# Substitutions in a minibinder against a Paenibacillus HRDC domain-containing protein

The starting design was a 91-residue helical minibinder that laid its second and third helices, with their adjoining loops, against an HRDC domain-containing protein from Paenibacillus. Structures and outcomes alike were computed, so each verdict came from a modelled interface rather than an experiment.

Target sequence: TGGSSGRRDRSRVRDLSPSAVNETVFEQLRLIRRELAGREHVPSYIIFNDATLREMSVVCPQTEAEMLRVKGVGEVKYRKYGKPFLEFFQNEM

Starting binder: SEIEELRRMLIEATKDIIKIAEKLRRTGRLDAEKMDRKMGLLAEAMNQYAEEAGEAAREANEIVNAIQFLHPRDPEFIRKLRELLRLLRAQ

Predicted complex (target, then binder):
């Protein structure tokens, strides 16, 4: 049984459920938001609130059109703040 | 019921957010992390409430959306949250 190569750290892959992946993405989006909020000198929810970032983490938008369909992302907030988040998905997802 | 539980959650989050904004007005200090958490909870509970209550949630949902554009020092911020409380309590 040539299973020795098949017994690598596969057990850790099982810990990466869809919800666990979404939480990792969510936390990365919160870091992007923190940097923007600091630069803009506004509370973070003015950028995007946590519910919106969680929705982004589920949708994983790859285009402007997909980003604008995320609940909580309208044209005004997208124009002001949306591009670093879209770039994250385009480059890191 | 699930709708009534969501409504109670909205009321409590709204009250908490008002307190944070009132403290900012009184002291000049904003607990930004707590505000972000409570605004997120409010928005999430509102999304679920709108799904369950349909048209009955429309005005409340519009208020929750509008405050996402307002700094807590804006006089409209607390005024809109107080209107939200009134709407939720009348349900």
């Amino acid at each position: 049984t040539g299973g020795s190569s098949g017994r690598r750290d596969r057990s850790r892959v099982r810990d990466l459920s869809p919800s666990a992946v979404n939480e990792t993405v969510f936390e990365q989006l919160r870091l992007i938001r923190r940097e923007l909020a600091g630069r803009e000198h506004v509370p973070s929810y003015i950028i995007f609130n946590d519910a919106t970032l969680r929705e982004m983490s589920v949708v994983c938008p790859q285009t402007e059109a997909e980003m604008l369909r995320v609940k909580g992302v309208g044209e005004v907030k997208y124009r002001k703040y949306g591009k670093p988040f879209l770039e994250f998905f385009q480059n890191e997802m | 019921s699930e709708i009534e539980e969501l409504r109670r959650m909205l009321i409590e989050a709204t009250k908490d957010i008002i307190k944070i904004a009132e403290k900012l007005r009184r002291t000049g200090r904003l607990d930004a992390e707590k505000m972000d958490r409570k605004m997120g909870l409010l928005a999430e509970a509102m999304n679920q409430y709108a799904e369950e209550a349909g048209e009955a949630a429309r005005e409340a949902n519009e208020i929750v959306n509008a405050i996402q554009f307002l700094h807590p020092r804006d006089p409209e911020f607390i005024r809109k949250l107080r209107e939200l409380l009134r709407l939720l309590r009348a349900q």

On binder helix 2, Glu33 formed a salt bridge with target Arg30, and Asp36 hydrogen-bonded to target Ser44 and the backbone of Tyr45. Binder Met35, Met39 and Pro72 surrounded that tyrosine, which also bonded to the backbone of binder Leu70. Binder Leu30, His71 and Pro72 covered target Pro43, while binder Asn47 rested against target Lys71. On helix 3, Gln68 hydrogen-bonded to target Asn49 and, through its backbone, Lys77, and binder Phe69 lay across target Val76 and Lys77.

All substitutions below are in the binder, and "the parent" means the best design up to that point.

## 1. p.Asp36Glu/p.Glu44Asn/p.Leu70Phe

What this mutant did, basically, was reduce predicted binding sharply. It could not be placed reliably, so its new contacts were unknown. The longer glutamate may have overshot the bonds Asp36 made to target Ser44 and Tyr45, or phenylalanine may have crowded the loop. Binder Glu44 had only grazed target Ala51.

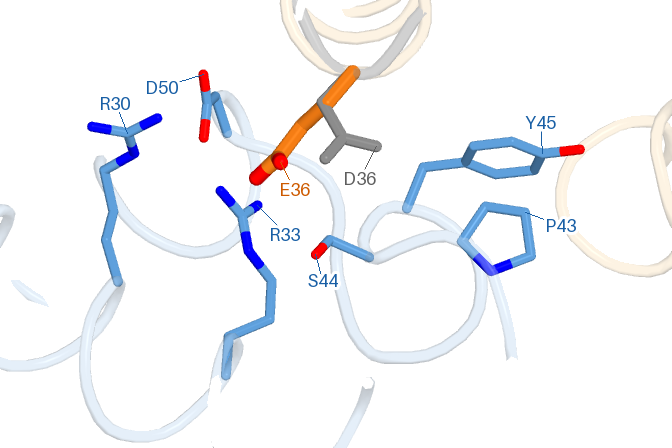
p.Asp36Glu laid onto the parent's pose, with the old side chain gray, the new one orange and target residues, including Ser44 and Tyr45, blue. Each close-up shows one of several predicted models, with close polar atoms joined by dashes; the discussion ignores those that don't recur across predictions.

## 2. p.Glu44Phe/p.Gln68Trp

This mutant's modelled grip on the target was far looser than the parent's, and no dependable complex emerged. Tryptophan replaced the amide that had bonded to target Asn49 with a bulky ring, plausibly a poor fit for that polar site. The phenylalanine near target Ala51 could also have contributed.

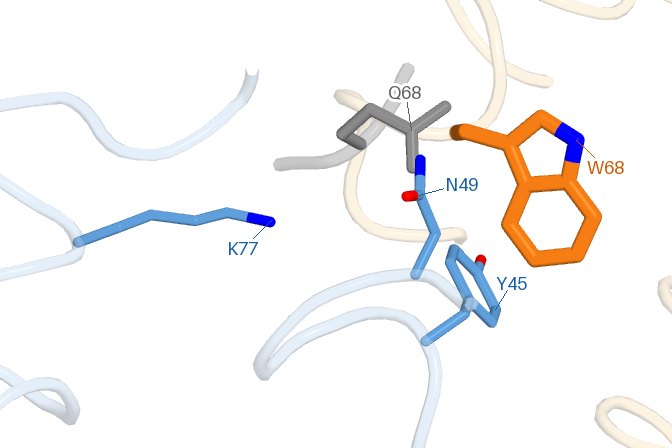
p.Gln68Trp beside target Tyr45, Asn49 and Lys77.

## 3. p.Glu44Leu/p.Gln68Asn

If I had to sum up this prediction in a word, it'd be better. Leu44 settled against target Ala51, which glutamate had hardly reached, and a nonpolar side chain is a natural partner for alanine's methyl group. Asn68, one carbon shorter than glutamine, kept the bonds to target Asn49 and Lys77. Although binder Glu33 lost its salt bridge to target Arg30, this mutant became the parent.

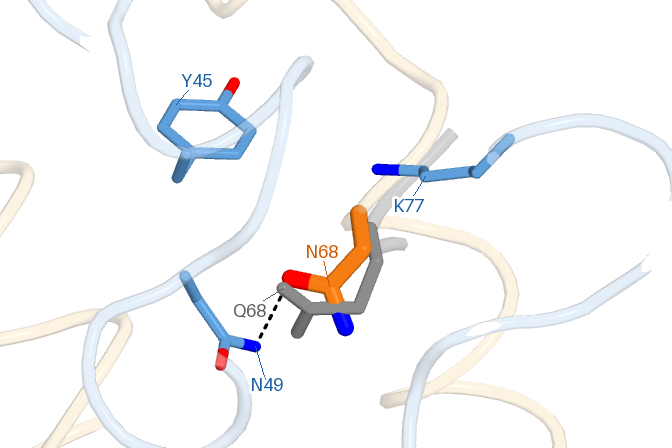
p.Gln68Asn with target Tyr45, Asn49 and Lys77.

## 4. p.Glu33Asp/p.Asp36Ser

The sequence containing this pair was predicted to bind more loosely, and was dropped. Binder position 33 had no lasting contact before or after. Ser36 still hydrogen-bonded to target Ser44 and the Tyr45 backbone, and added a bond to the Ser44 backbone, but lacked aspartate's close packing there. Losing that packing or the negative charge may have mattered.

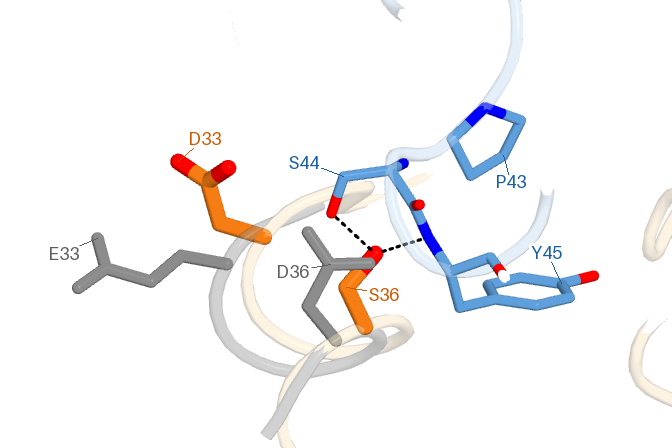
p.Asp36Ser and p.Glu33Asp with target Pro43, Ser44 and Tyr45.

## 5. p.Leu30Met/p.Gly40Ala/p.Asn68Glu

This mutant was expected to lose a great deal of affinity. Glu68 gave up the bonds to target Asn49 and Lys77 and merely brushed Tyr45 and Asn49, perhaps because a carboxylate cannot donate hydrogen bonds as an amide can. Ala40 lost glycine's faint touch on target Asp50.

Met30 sat more fully on target Pro43 than leucine had, and binder His71 reached target Ile46. However, binder Asp36, Leu44 and Asn47 lost their respective links to target Tyr45, Ala51 and Lys71.

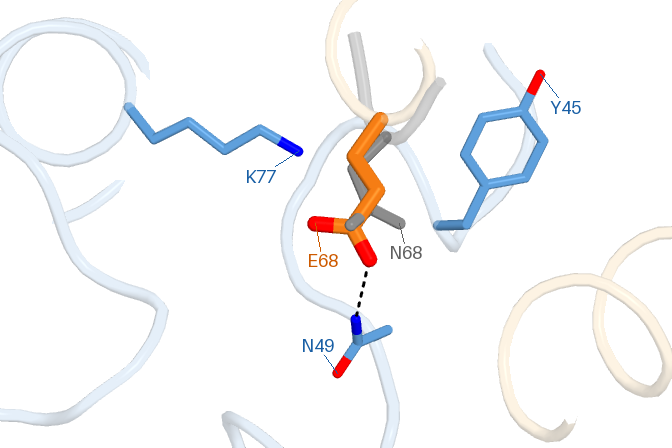
p.Asn68Glu near target Tyr45, Asn49 and Lys77.

## 6. p.Leu44Ile/p.Asn68Tyr

What these substitutions did was cut computed binding severely, leaving no trustworthy pose. As with tryptophan, an aromatic ring at 68 removed the amide facing target Asn49. Isoleucine, branched close to the backbone, might also have fitted target Ala51 less well than leucine.

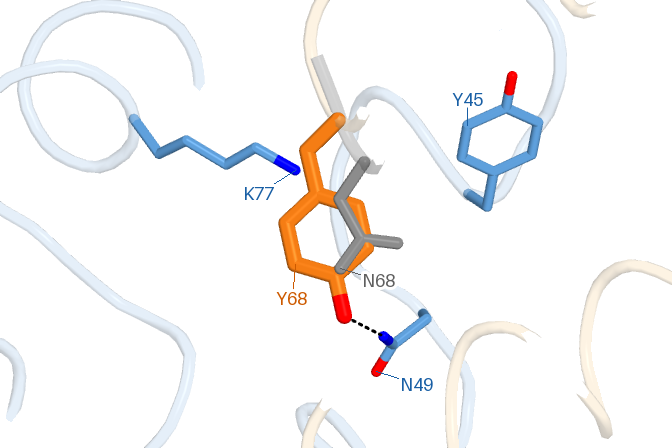
p.Asn68Tyr alongside target Tyr45, Asn49 and Lys77.

## 7. p.Leu30Tyr/p.Ala32Asp/p.Leu70Ile

The predicted grip of this mutant was tighter than before, and it became the parent. Where Ala32 had made no stable contact, Asp32 hydrogen-bonded to both the side chain and backbone of target Ser44. Aspartate generally suits such a spot, since a helix's first turn leaves backbone NH groups exposed. Tyr30 lay against target Pro43, which leucine had only skimmed, and Ile70 kept the backbone bond to target Tyr45.

The binder also shifted. Its Asp36 traded hydrogen bonds with target Ser44 and Tyr45 for salt bridges with target Arg30 and Arg33, but came close to the like charge of target Asp50.

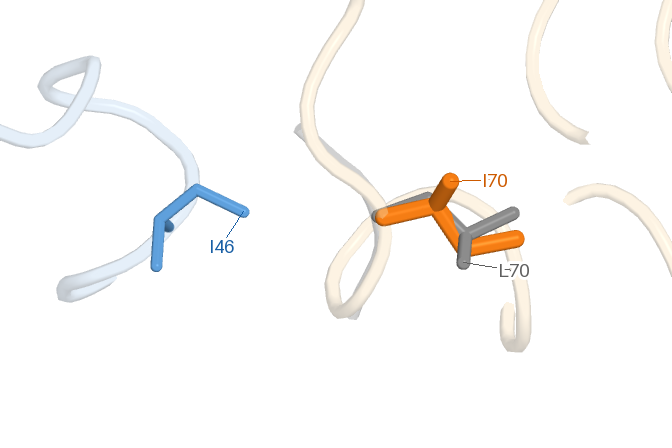
p.Leu70Ile near target Ile46, with the old binder laid onto the new pose.

## 8. p.Met9Ile/p.Leu41Ile

In a word, the prediction for this mutant was worse. In the parent, Met9 on helix 1 leaned on target Asp9 and Val13, and the shorter isoleucine held neither contact. Binder position 41 had no persistent target contact either way, so any effect there was probably on the binder's own fold.

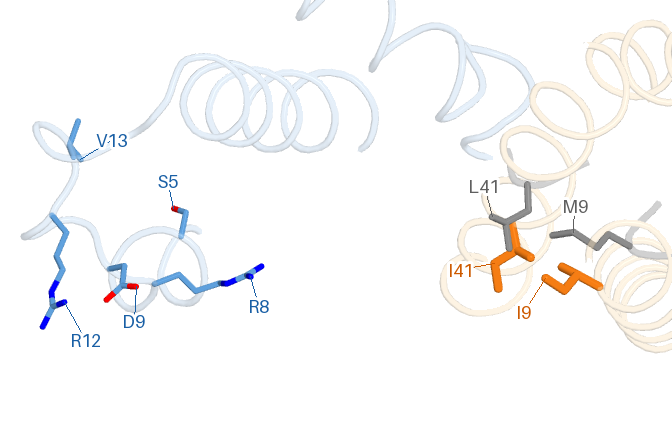
p.Met9Ile and p.Leu41Ile with target Arg8, Asp9, Arg12 and Val13.

## 9. p.Met9Tyr/p.Pro72Leu

The sequence carrying these substitutions bound far more loosely in the model. Tyr9 also lost the contacts with target Asp9 and Val13. Leu72 stayed on target Pro43 but exchanged proline's packing against target Tyr45 for a backbone hydrogen bond. Proline's rigid ring may have helped shape this loop, though its contribution was not isolated.

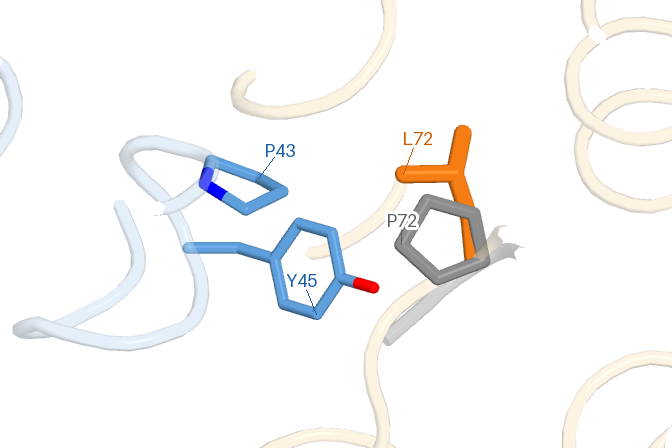
p.Pro72Leu beside target Pro43 and Tyr45.

## 10. p.Asp36Ser/p.Ala43Ser/p.Asn47Asp

This mutant was predicted to gain affinity and took over as parent. Ser36 surrendered the salt bridges to target Arg30 and Arg33 and the packing on Ser44, but removed the negative charge beside target Asp50 and bonded to that residue backbone to backbone. Ser43 turned alanine's glancing contact with target Asn49 into a hydrogen bond. Asp47 formed a salt bridge with target Lys71, where asparagine had simply rested, and binder Asp32 nestled against target Ser44.

Ser36 had also appeared in mutant 4, which fared worse, so the shifted pose or the accompanying substitutions probably made the difference.

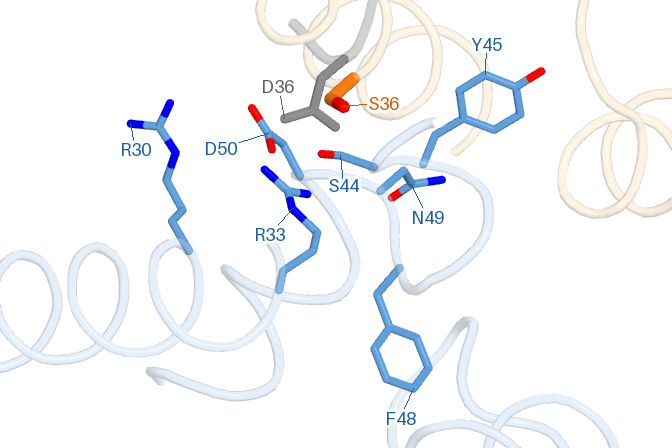
p.Asp36Ser among target Arg30, Arg33, Ser44 and Asp50.

## 11. p.Arg37Tyr/p.Phe69Tyr/p.His71Tyr

Basically, this mutant left predicted binding about where it was, and the parent stayed. Tyr37 grazed target Asp50 as arginine had, and Tyr69 kept phenylalanine's seat on target Val76 and Lys77. Tyr71 extended histidine's contact with target Pro43 to Val42 and Ile46, yet the broader coverage brought no clear net benefit.

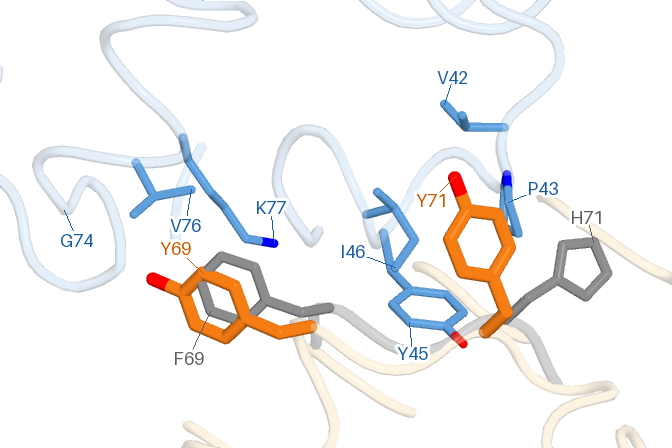
p.Phe69Tyr and p.His71Tyr with target Val42, Pro43, Ile46, Val76 and Lys77.

## 12. p.Asp32Glu/p.Arg37Met

This mutant's computed hold on the target was much looser than before. Glu32 kept the charge but lost aspartate's bonds and packing at target Ser44, while Met37 lost only a marginal touch on target Asp50. That suggested side-chain length mattered at 32, with an extra carbon enough to misplace the carboxylate.

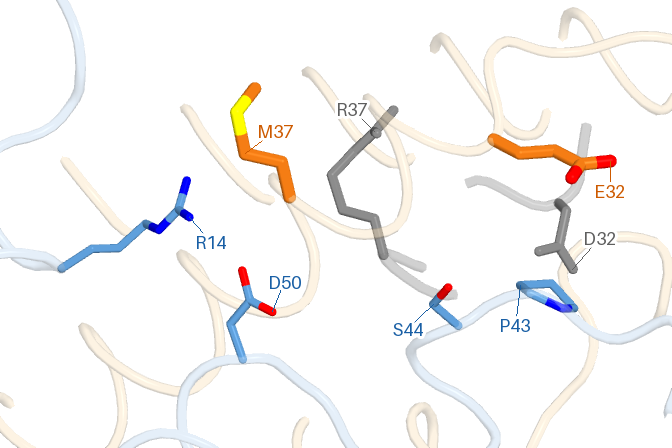
p.Asp32Glu and p.Arg37Met with target Arg14, Pro43, Ser44 and Asp50.

## 13. p.Asp32Met/p.Ser36Asp/p.Phe69His

My word for this prediction would be worse, and by a wide margin. Met32 let go of target Ser44. The restored Asp36 bonded to that serine instead, but lost the backbone link to target Asp50. The smaller, more polar His69 kept target Lys77 but not Val76, and binder Tyr30 came off target Pro43.

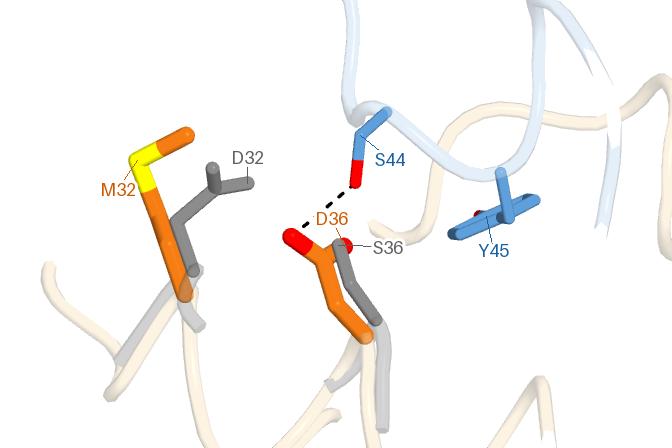
p.Ser36Asp and p.Asp32Met near target Ser44 and Tyr45, with the old binder laid onto the new pose.

## 14. p.Asp32Val/p.Met35Asn/p.His71Ser

The sequence with these substitutions was modelled as binding far more loosely, with no settled placement. Valine's side chain could not reproduce aspartate's bonds to target Ser44. The smaller, polar Asn35 and Ser71 presumably also offered less surface to target Tyr45 and Pro43, where methionine and histidine had sat.

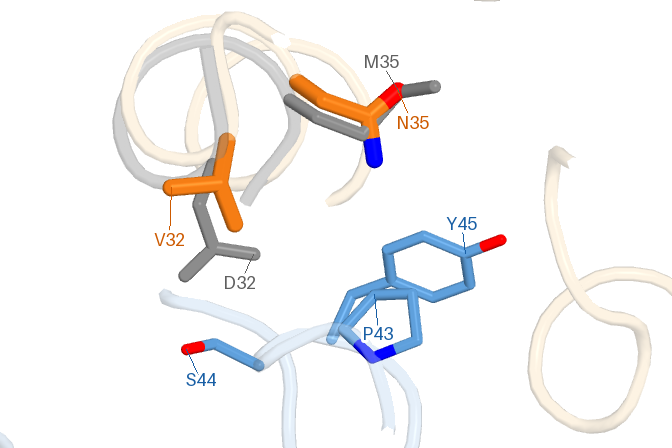
p.Asp32Val and p.Met35Asn laid onto the parent's pose, by target Pro43, Ser44 and Tyr45.

## 15. p.Ser36Pro/p.Met39Tyr

This mutant was expected to lose much of its affinity, and its position on the target was uncertain. Proline lacks a backbone NH and can kink a helix, which may have disrupted the main-chain bond from Ser36 to target Asp50. A rigid ring at 39 may also have fitted target Tyr45 less readily than flexible methionine.

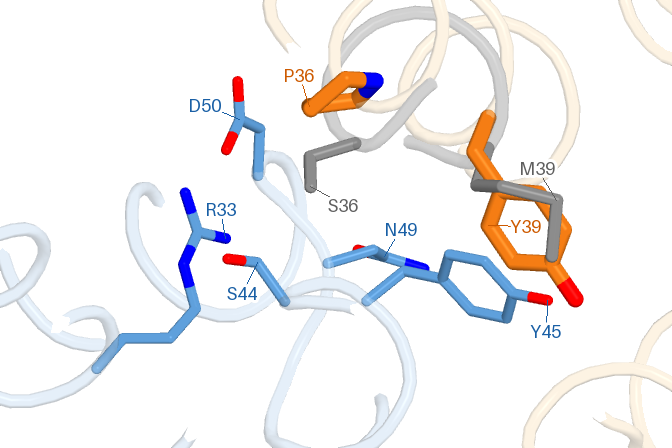
p.Ser36Pro and p.Met39Tyr laid onto the parent's pose, near target Tyr45, Asn49 and Asp50.

## 16. p.Tyr30Ser/p.Glu33Trp/p.Asp47Val

What this combination did was greatly weaken predicted binding, and no convincing complex resulted. Ser30 removed the ring covering target Pro43. In the parent, Glu33 was again paired with target Arg30, and Asp47 with target Lys71. Neither uncharged replacement could form a salt bridge, so the loss probably had several sources.

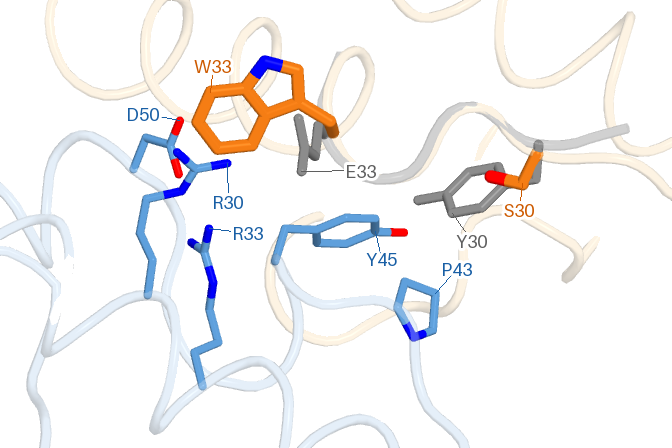
p.Glu33Trp and p.Tyr30Ser laid onto the parent's pose, with target Arg30, Arg33 and Pro43.

## 17. p.Asp32Gly/p.Asn68Ser/p.Phe69Tyr

The modelled grip of this mutant was far looser than the parent's, with a pose too uncertain to read. Glycine removed the side chain bonding to target Ser44, and serine may have been too short to reach target Asn49. Tyr69 had been tolerated in mutant 11, making it the less likely cause.

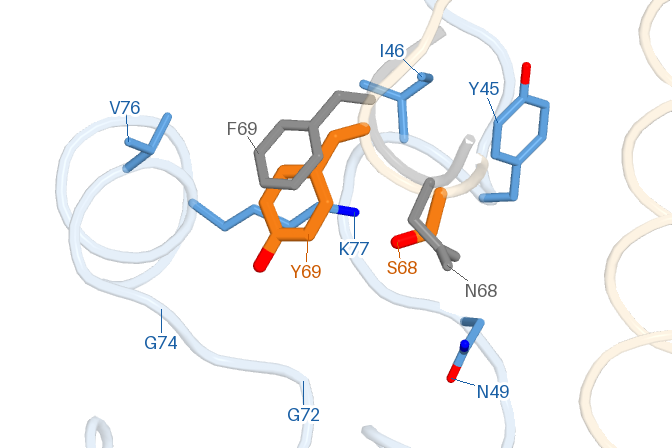
p.Phe69Tyr and p.Asn68Ser with target Asn49, Val76 and Lys77.

## The best design and what the target favored

Mutant 10 was the best overall, with a confidently modelled interface and far better predicted binding than the start. It combined the substitutions of mutants 3, 7 and 10: p.Leu30Tyr/p.Ala32Asp/p.Asp36Ser/p.Ala43Ser/p.Glu44Leu/p.Asn47Asp/p.Gln68Asn/p.Leu70Ile.

Final binder: SEIEELRRMLIEATKDIIKIAEKLRRTGRYDDEKMSRKMGLLSLAMDQYAEEAGEAAREANEIVNAINFIHPRDPEFIRKLRELLRLLRAQ

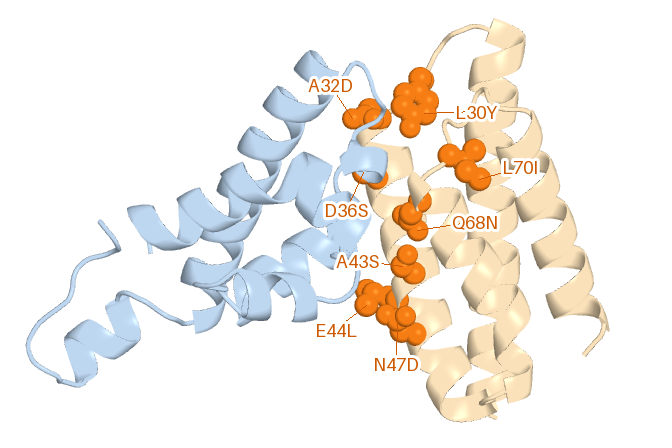
The final complex, with the target pale blue, the binder pale orange and side chains that differ from the start as orange spheres.

Every mutant carried several substitutions, so preferences at single positions remain inferences. The predictions favored nonpolar and ring-shaped side chains around the target's two exposed rings: binder Tyr30, His71 and Pro72 on target Pro43, and binder Met35, Met39, Pro72 and Phe77 on target Tyr45. They also favored Leu44 against target Ala51, and phenylalanine or tyrosine at 69 over target Val76 and Lys77.

Around that packing, they favored polar groups of suitable reach: Asp32 for target Ser44, and an amide at 68 plus Ser43 for target Asn49. Acidic residues at binder 33 and 47 matched target Arg30 and Lys71. Once Asp32 was present, a small neutral serine at 36 appeared to suit the space beside target Asp50.

The predictions went against mutants that replaced Asp32, even with glutamate, or put an aromatic, acidic or very short side chain at 68. They also disfavored those that introduced proline at 36, removed the acids at 33 and 47, or disturbed the methionines and proline around target Tyr45.